Scientist: How does a nanobody grip a site where hydrophobic helical side chains lie beside a loop with exposed backbone and a charged lysine? That is the problem posed by the GrdX protein from Oceanospirillales.

The target sequence is: MNRNILIITNNPMVEAKLAAYNQQFCDNYEQVLLTVRDKIHGGAKLVTHPLSGSVKPGETPYRSVAIDDIEDDLDMQSLSMIESAIDRLYTMTRHGCRQYSQTVMDDFQLIDYNLLLTGLESVMSSKSCKA

The starting nanobody is: QVQLVESGGGLVQAGGSLRLSCAASRRLSSLKTMAWFRQAPGKEREFVAKILTNFGSTTYGDSVKGRFTISRDKGKNTVYLQMDSLKPEDTAVYYCAADDEYVVFLEAEYFDYWGQGTQVTVSS

Backbone model:
């Protein structure tokens, strides 16, 4: 792996368990997505999908995204994916905030963490998004 | 196309134990959530237990917490429900359910795949 990986996250489990990666910790889900979008406009590219491994329902308080923090030309695929994720967030917000037990919150953190790992492993393997 | 086959149901005395199995026709790495629901005659289908199969996180319905344990065996593509301290109120058809995605919430509508069910009867 020869990418400049930056993890943008609001998930304390990711912060703690993936401390070996460069990270930008955000206060909330919206800030994560907007920060990723700003990075993409600056030429960064998504390494993991912001909607990868969908959670049902599409409501979650946690999101982690890995990017290649470079200054290349605008990647339209990355932009399209992050804009779709932001639109989904605003749809979730329209339905109102739910109060969640700590057990549910822990599950959300664990799912987000494992989705991020799966996305990172997928990029590191030679298996082909090209097939 | 996913097939889920439940087994292990039967008649048991109150206070007893029973273990249900759900064998899946697809790898548990691709069935990211598996769960048990139950339906007693004349009642709505009720959430029992859920497991996020890739990393083993479990969730239980309030009525079974502390008495039931969900687990998985990835090598056998099978999920289990260990039911201890059984009560007559546990009498129901138990259904295995699964989904391709991580399901955090407990409603049956979030699960795309279902087995045919296995009867559990707890006598007084």
């Amino acid at each position: 792996m020869n990418r400049n990986i930056l993890i943008i996250t609001n998930n304390p489990m990711v912060e703690a368990k993936l401390a070996a990666y460069n990270q930008q910790f955000c206060d909330n889900y919206e800030q994560v997505l907007l920060t990723v979008r700003d990075k993409i406009h600056g030429g960064a590219k998504l390494v993991t999908h912001p909607l990868s491994g969908s959670v049902k329902p599409g409501e979650t308080p946690y999101r982690s995204v890995a990017i290649d923090d470079i200054e290349d030309d605008l990647d339209m695929q990355s932009l399209s994916m992050i804009e779709s994720a932001i639109d989904r967030l605003y749809t979730m917000t329209r339905h109102g905030c739910r109060q969640y037990s700590q057990t549910v919150m822990d599950d959300f953190q664990l799912i987000d963490y494992n989705l991020l790992l799966t996305g990172l492993e997928s990029v590191m393997s030679s298996k082909s998004c090209k097939a | 196309q996913v097939q889920l086959v439940e087994s292990g149901g039967g008649l048991v005395q109150a206070g007893g134990s029973l273990r249900l199995s759900c064998a899946a026709s697809r790898r548990l790495s691709s069935l990211k959530t598996m769960a048990w629901f139950r339906q007693a005659p004349g009642k709505e289908r009720e959430f029992v237990a859920k497991i996020l199969t890739n990393f083993g996180s479990t969730t239980y319905g309030d009525s079974v917490k502390g008495r039931f344990t969900i687990s998985r065996d990835k090598g056998k593509n099978t999920v289990y429900l260990q039911m201890d301290s059984l009560k007559p109120e546990d009498t129901a058809v138990y259904y295995c359910a699964a989904d391709d995605e991580y399901v955090v919430f407990l409603e049956a509508e979030y699960f795309d795949y279902w087995g045919q069910g296995t009867q559990v009867t707890v006598s007084s």

Colleague: The structures and every change in binding here come from computation, not measurement. Numbering runs sequentially along each chain, with no antibody scheme. At the start, the binder's CDR3 lies along the target loop around Lys56, while CDR2 meets the target helix bearing Asp107, Leu110, Ile111 and Asn114.

Scientist: The first trial is Phe105→Ile in the binder's CDR3, where the ring rests against target Pro57, Arg98 and Tyr100. Worth it?

Colleague: Probably, yes. A gain in binding is predicted, so this becomes the incumbent, the best design so far. Ile105 keeps the Pro57 and Tyr100 contacts, and target Arg98 now hydrogen-bonds to binder Tyr110. The smaller side chain may give the arginine room to reposition.

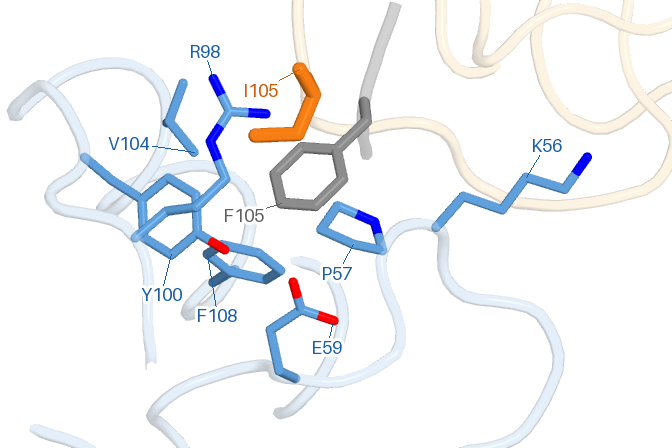
Phe105→Ile near target Pro57, Arg98 and Tyr100, with the old side chain gray, the new one orange and target residues blue. The close-ups each come from a single predicted structure, whose polar contacts are dashed; the text goes by what most predictions agree on, which may be fewer bonds.

Scientist: In CDR2, Phe55 touches target Ile111 and Asn114. Would Phe55→His bind any differently from the incumbent?

Colleague: Yes, more weakly, by prediction, so the mutation is dropped. His55 touches target Leu110 and hydrogen-bonds to Asn114, but leaves Ile111. That bond probably fails to repay the cost of placing a polar ring on a largely hydrophobic patch.

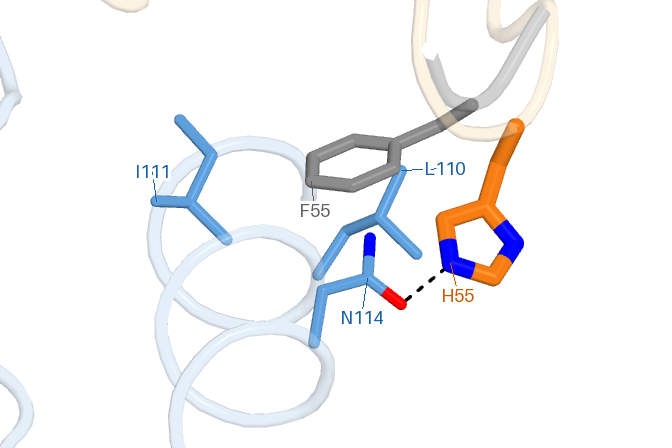
Phe55→His beside target Leu110, Ile111 and Asn114.

Scientist: Binder Tyr110 hydrogen-bonds to target Arg98. Predict the consequence of Tyr110→His for engagement.

Colleague: Weaker engagement is expected, and tyrosine stays. His110 has a backbone hydrogen bond to target Lys56 but no bond to Arg98, perhaps because its side chain is too short.

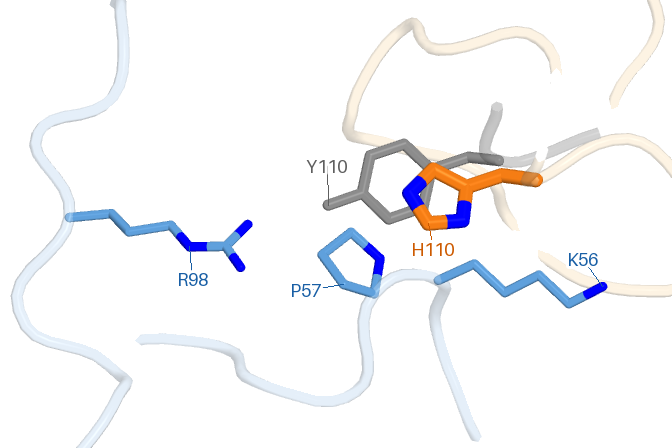
Tyr110→His with target Lys56, Pro57 and Arg98.

Scientist: Binder Val103 lies against target Lys56. Is Val103→Asp worth synthesizing for tighter binding?

Colleague: No, it is predicted to bind far worse, so the incumbent stands. No reliable bound arrangement emerges, which leaves no new contacts to interpret. One possibility is that an acid is unwelcome so near binder Asp99 and Asp112, which already pair with that lysine.

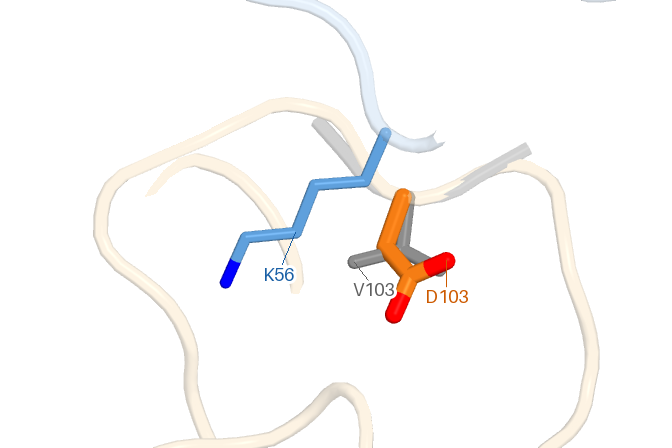
Val103→Asp next to target Lys56.

Scientist: Leu52 in CDR2 contacts target Ile111. Classify Leu52→Phe: enhancing, neutral or detrimental?

Colleague: Enhancing, as modelled, and Phe52 joins Ile105 in the incumbent. The ring reaches target Asp107 as well as Ile111, so it plausibly helps by covering more of the helix. The gain comes even though binder Tyr110 loses its hydrogen bond to target Arg98.

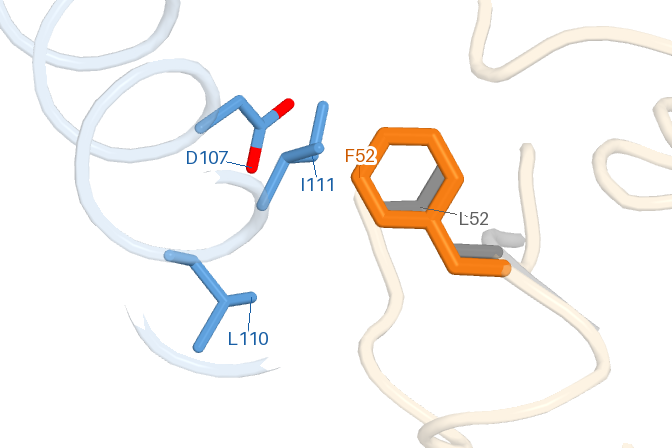
Leu52→Phe beside target Asp107, Leu110 and Ile111.

Scientist: Back to the binder valine against target Lys56. Does Val103→Glu make a better or a worse binder?

Colleague: A worse one, the prediction says, so valine remains. Glu103 still touches Lys56 but forms no salt bridge, while binder Tyr110 loses both its packing and its backbone hydrogen bond with that lysine. Taken together, the two acids suggest that this position suits nonpolar contact with the lysine better than another charge.

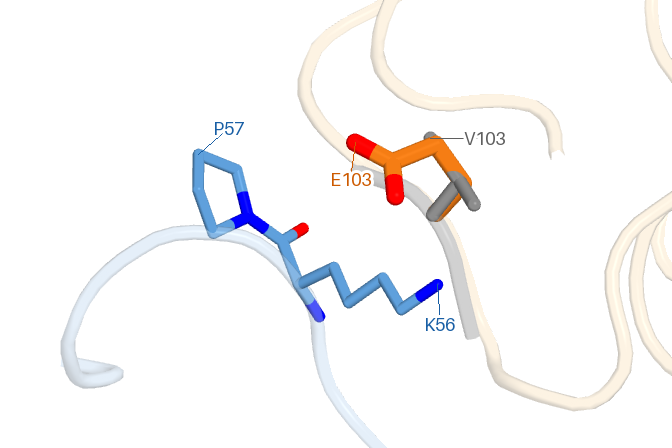
Val103→Glu with target Lys56 and Pro57.

Scientist: Binder Val104 shares a backbone hydrogen bond with target Lys56 and nestles against the target's own Val104, Asp107 and Phe108. Is Val104→Phe worth a try?

Colleague: Probably not; binding is predicted to fall sharply, and the mutation is discarded. The variant cannot be placed on the target with confidence. I infer that the space between loop and helix is too tight for a phenyl ring.

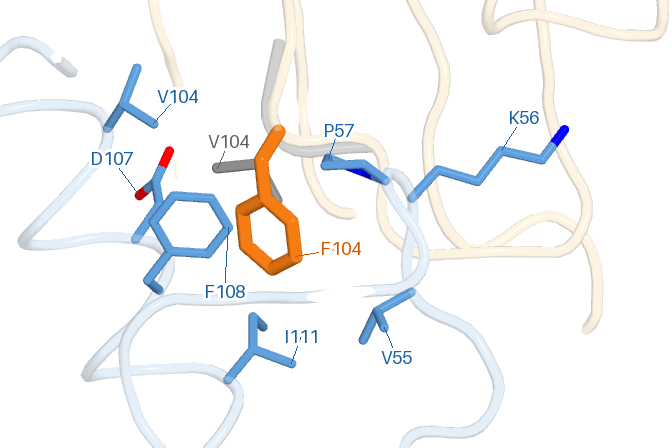
Binder Val104→Phe among target Val55, Lys56, Val104, Asp107 and Phe108.

Scientist: Would Val104→Pro, replacing that same binder valine, bind any differently from the incumbent?

Colleague: Yes, more strongly in the prediction, and it is carried forward. Proline has no amide hydrogen, so the backbone bond to Lys56 goes, but its ring meets target Val55, Asp107, Phe108 and Ile111. Elsewhere, binder Thr59 gains a hydrogen bond to target Asp107, and binder Glu107 a salt bridge with target Arg98. Binder Tyr110 shifts its packing from target Lys56 to Pro57, while binder Phe55 and Ile105 each lose a helix contact. A compact, rigid residue may settle CDR3 into a better overall fit.

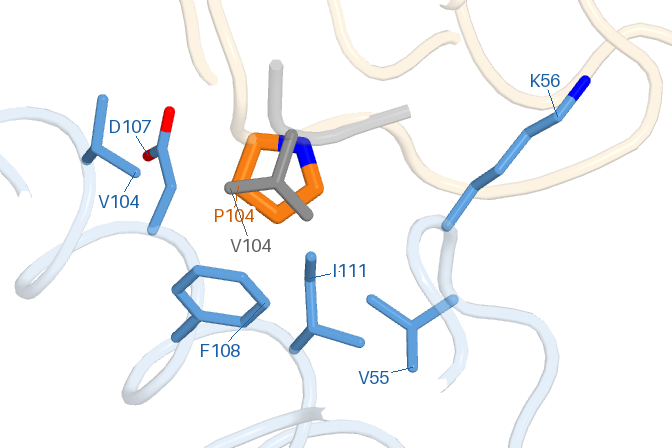
Val104→Pro among target Val55, Lys56, Asp107, Phe108 and Ile111.

Scientist: Binder Asp99 forms a salt bridge with target Lys56. What does Asp99→Tyr do to engagement?

Colleague: Much weaker engagement is predicted, so aspartate is kept. Tyr99 only grazes the lysine. Binder Tyr102 also loses its backbone bond to Lys56, Val103 its contact there, and Pro104 its contact with target Val55. The charge pair seems to hold this stretch of CDR3 in register, though tyrosine's bulk could also be to blame.

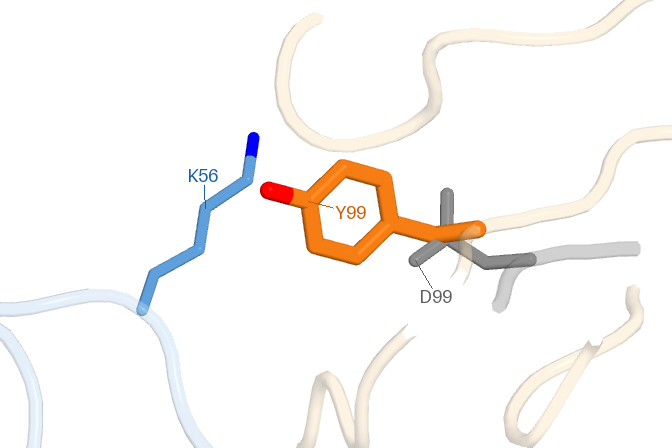
Asp99→Tyr next to target Lys56.

Scientist: Binder Phe55 now sits against target Leu110 and Asn114. Is Phe55→Leu worth making if I want tighter binding?

Colleague: Yes, likely so. Computed binding improves, and Leu55 enters the incumbent. It touches the same two residues, so the contacts alone do not explain the gain. An aliphatic side chain may simply fit this part of the helix more comfortably than a flat ring.

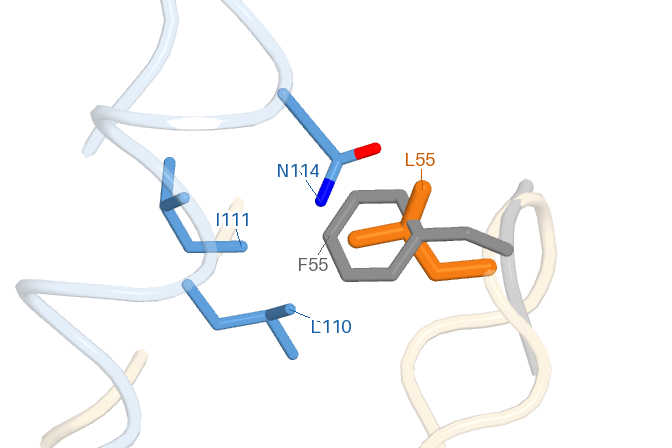
Phe55→Leu beside target Leu110, Ile111 and Asn114.

Scientist: Binder Glu101 runs along target Ser54, Val55 and Lys56. How would you classify Glu101→Ser?

Colleague: Neutral for predicted affinity, so the incumbent keeps glutamate. Serine touches the same residues, although binder Tyr110 loses its backbone bond to Lys56. Neither the charge nor the length of glutamate appears essential here.

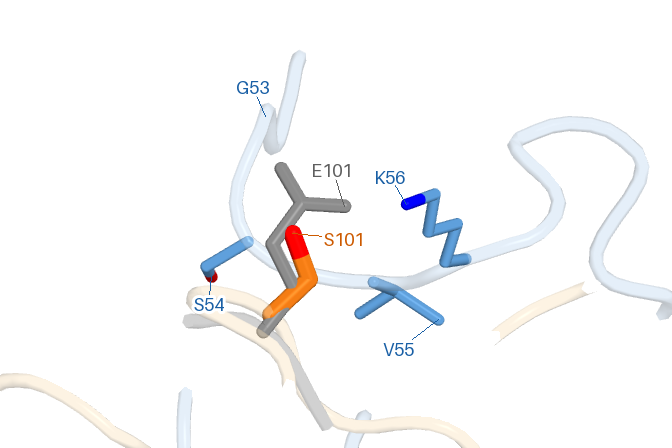
Glu101→Ser along target Gly53, Ser54, Val55 and Lys56.

Scientist: Binder Tyr102 pairs its backbone with those of target Ser54 and Lys56, and leans on Ser54, Val55 and Ile111. Is the binder better or worse with Tyr102→Ile?

Colleague: Worse, as computed, and tyrosine stays. Ile102 retains the Lys56 bond and the Ile111 contact but loses Ser54 and Val55, and binder Glu101 also parts from Val55. The broad ring probably bridges the target's loop and helix in a way isoleucine cannot.

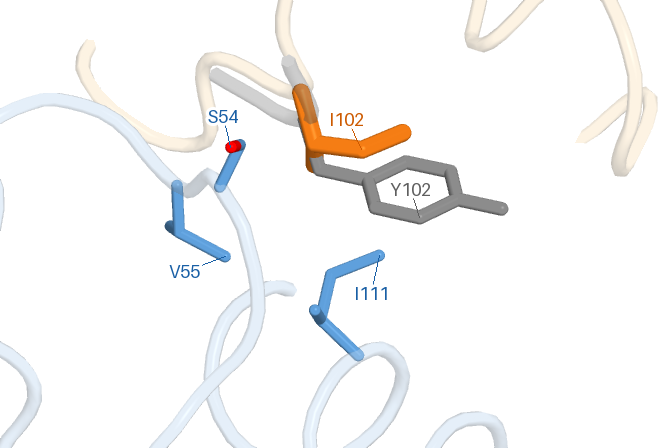
Tyr102→Ile with target Ser54, Val55 and Ile111.

Scientist: Binder Pro104 currently touches target Val55, Asp107 and Phe108. I'm thinking about the reversal, Pro104→Val. Worth it?

Colleague: Probably not; binding is predicted to drop, so proline remains. Valine restores the backbone bond to target Lys56 and the contact with target Val104, and some neighboring packing returns. However, the hydrogen bonds from binder Thr59 to target Asp107 and from binder Tyr110 to target Arg98 disappear. Again, the shape of the whole loop seems to outweigh one backbone bond.

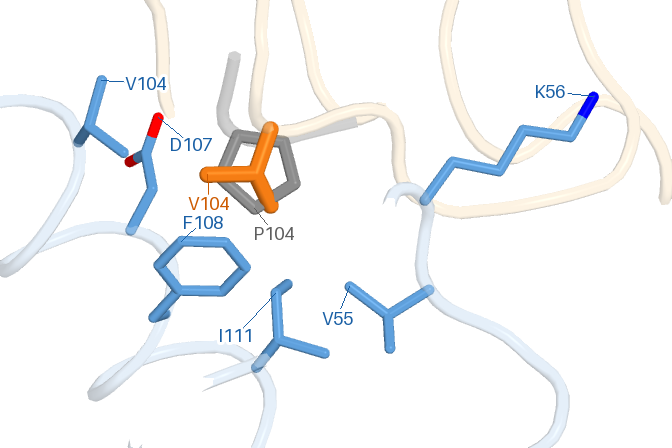
Pro104→Val among target Val55, Lys56, Val104, Asp107 and Phe108.

Scientist: Asp100 in CDR3 has no consistent contact with the target. Would Asp100→Glu change binding?

Colleague: No, essentially no difference is expected, and the incumbent is unchanged. Glu100 finds no lasting partner on the target either, so a longer side chain with the same charge presumably has little to affect.

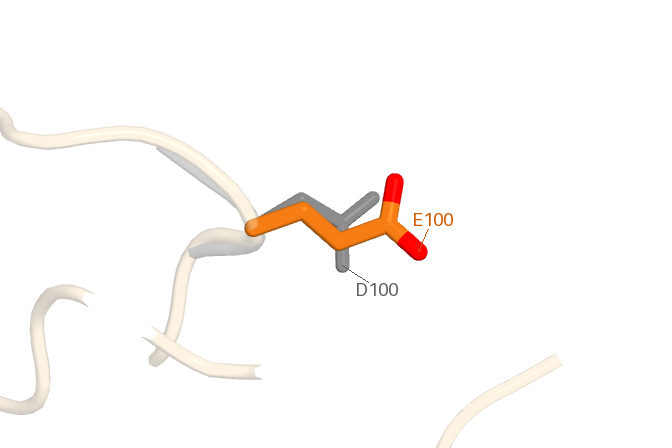
Asp100→Glu in the binder, with no target residue close enough to draw.

Scientist: Return to binder Tyr102, which spans the target loop and Ile111. Predict the consequence of Tyr102→Val.

Colleague: Engagement is predicted to weaken, so this mutation is set aside. Like isoleucine, valine keeps the backbone bond to target Lys56 and touches Ile111, but gives up Ser54 and Val55. Binder Glu101 loses Val55 again. Both trials suggest that a smaller, beta-branched residue cannot fill the ring's role.

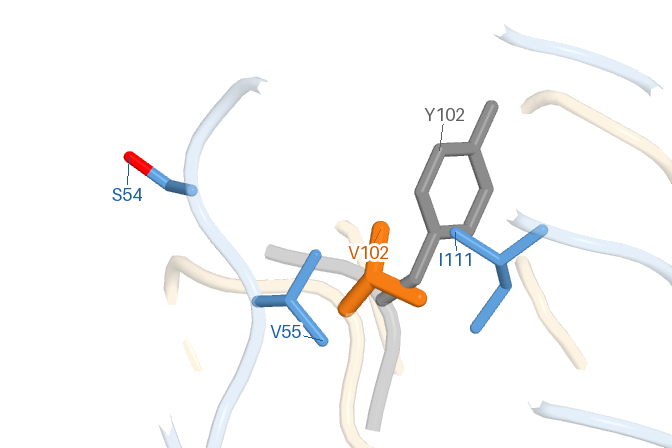
Tyr102→Val with target Ser54, Val55 and Ile111.

Scientist: Binder Tyr110 now has a backbone hydrogen bond to target Lys56, rests on Pro57 and hydrogen-bonds to Arg98. Does Tyr110→Asp merit synthesis?

Colleague: No, its modelled binding is worse, and the incumbent holds. Asp110 keeps only the backbone bond, and binder Thr59 loses its bond to target Asp107. An acid might seem a natural partner for arginine, but like histidine it probably lacks tyrosine's reach.

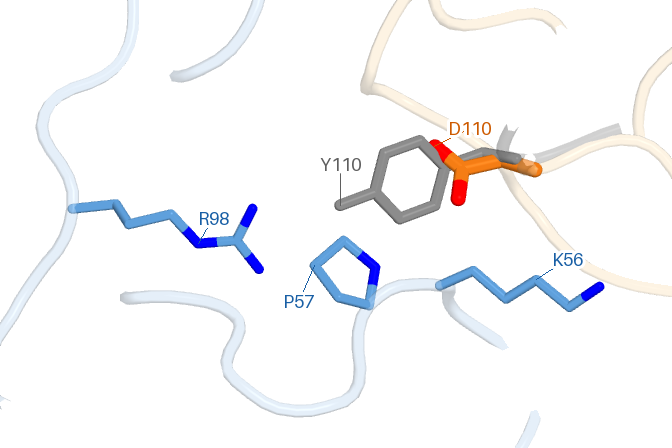
Tyr110→Asp with target Lys56, Pro57 and Arg98.

Scientist: Binder Leu55 contacts target Leu110 and Asn114. Is Leu55→Met enhancing, neutral or detrimental?

Colleague: Neutral, by prediction, so leucine is retained. Methionine meets the same pair, which fits the idea that this patch suits a flexible nonpolar side chain without demanding one exact shape.

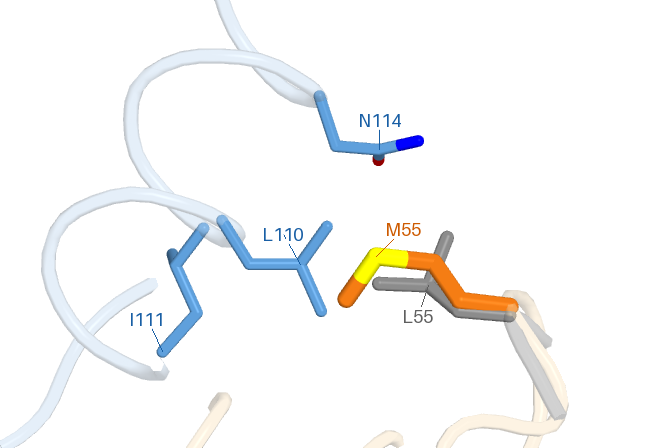
Leu55→Met beside target Leu110, Ile111 and Asn114.

Scientist: Which design comes out best overall?

Colleague: The one carrying Leu52→Phe, Phe55→Leu, Val104→Pro and Phe105→Ile. It is predicted to bind far better than the starting nanobody, and its interface is modelled with confidence.

Its sequence is: QVQLVESGGGLVQAGGSLRLSCAASRRLSSLKTMAWFRQAPGKEREFVAKIFTNLGSTTYGDSVKGRFTISRDKGKNTVYLQMDSLKPEDTAVYYCAADDEYVPILEAEYFDYWGQGTQVTVSS

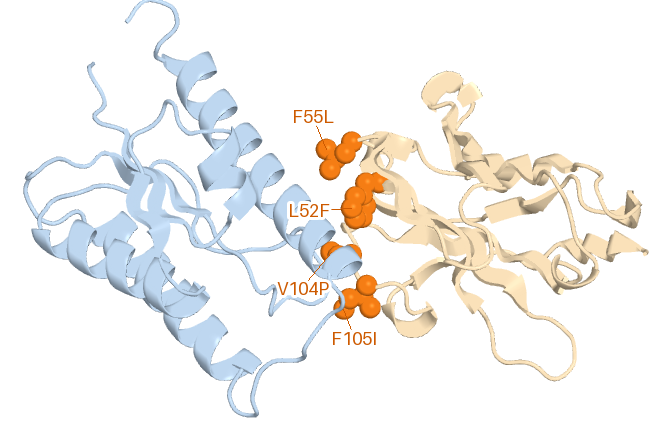
The whole final complex, with the target pale blue, the binder pale orange and the side chains that differ from the start as orange spheres.

Scientist: So what does this target want from a binder?

Colleague: The predictions favor a CDR3 organized around target Lys56. Binder Asp99 and Asp112 supply salt bridges, Val103 gives nonpolar contact, and Tyr102 pairs with the loop's backbone while reaching the helix. They also favor compact, rigid proline at binder position 104, isoleucine over phenylalanine at 105, and tyrosine at 110 to reach target Pro57 and Arg98.

On the CDR2 side, they favor phenylalanine at 52 against target Asp107 and Ile111, and leucine or methionine at 55 against target Leu110 and Asn114. In the final model, binder Lys50 and Thr59 also engage target Asp107, and binder Glu107 pairs with target Arg98, though no trial tests these binder residues or Asp112 directly. Binder positions 100 and 101 each tolerate the one substitution tried.

For the binder, the predictions argue against acids at 103, a bulky ring at 104, trading the acid at 99 for tyrosine, histidine at 55, and smaller replacements for the tyrosines at 102 and 110. On this surface, a nearby opposite charge or an added hydrogen bond does not by itself improve predicted binding; the side chain also has to fit.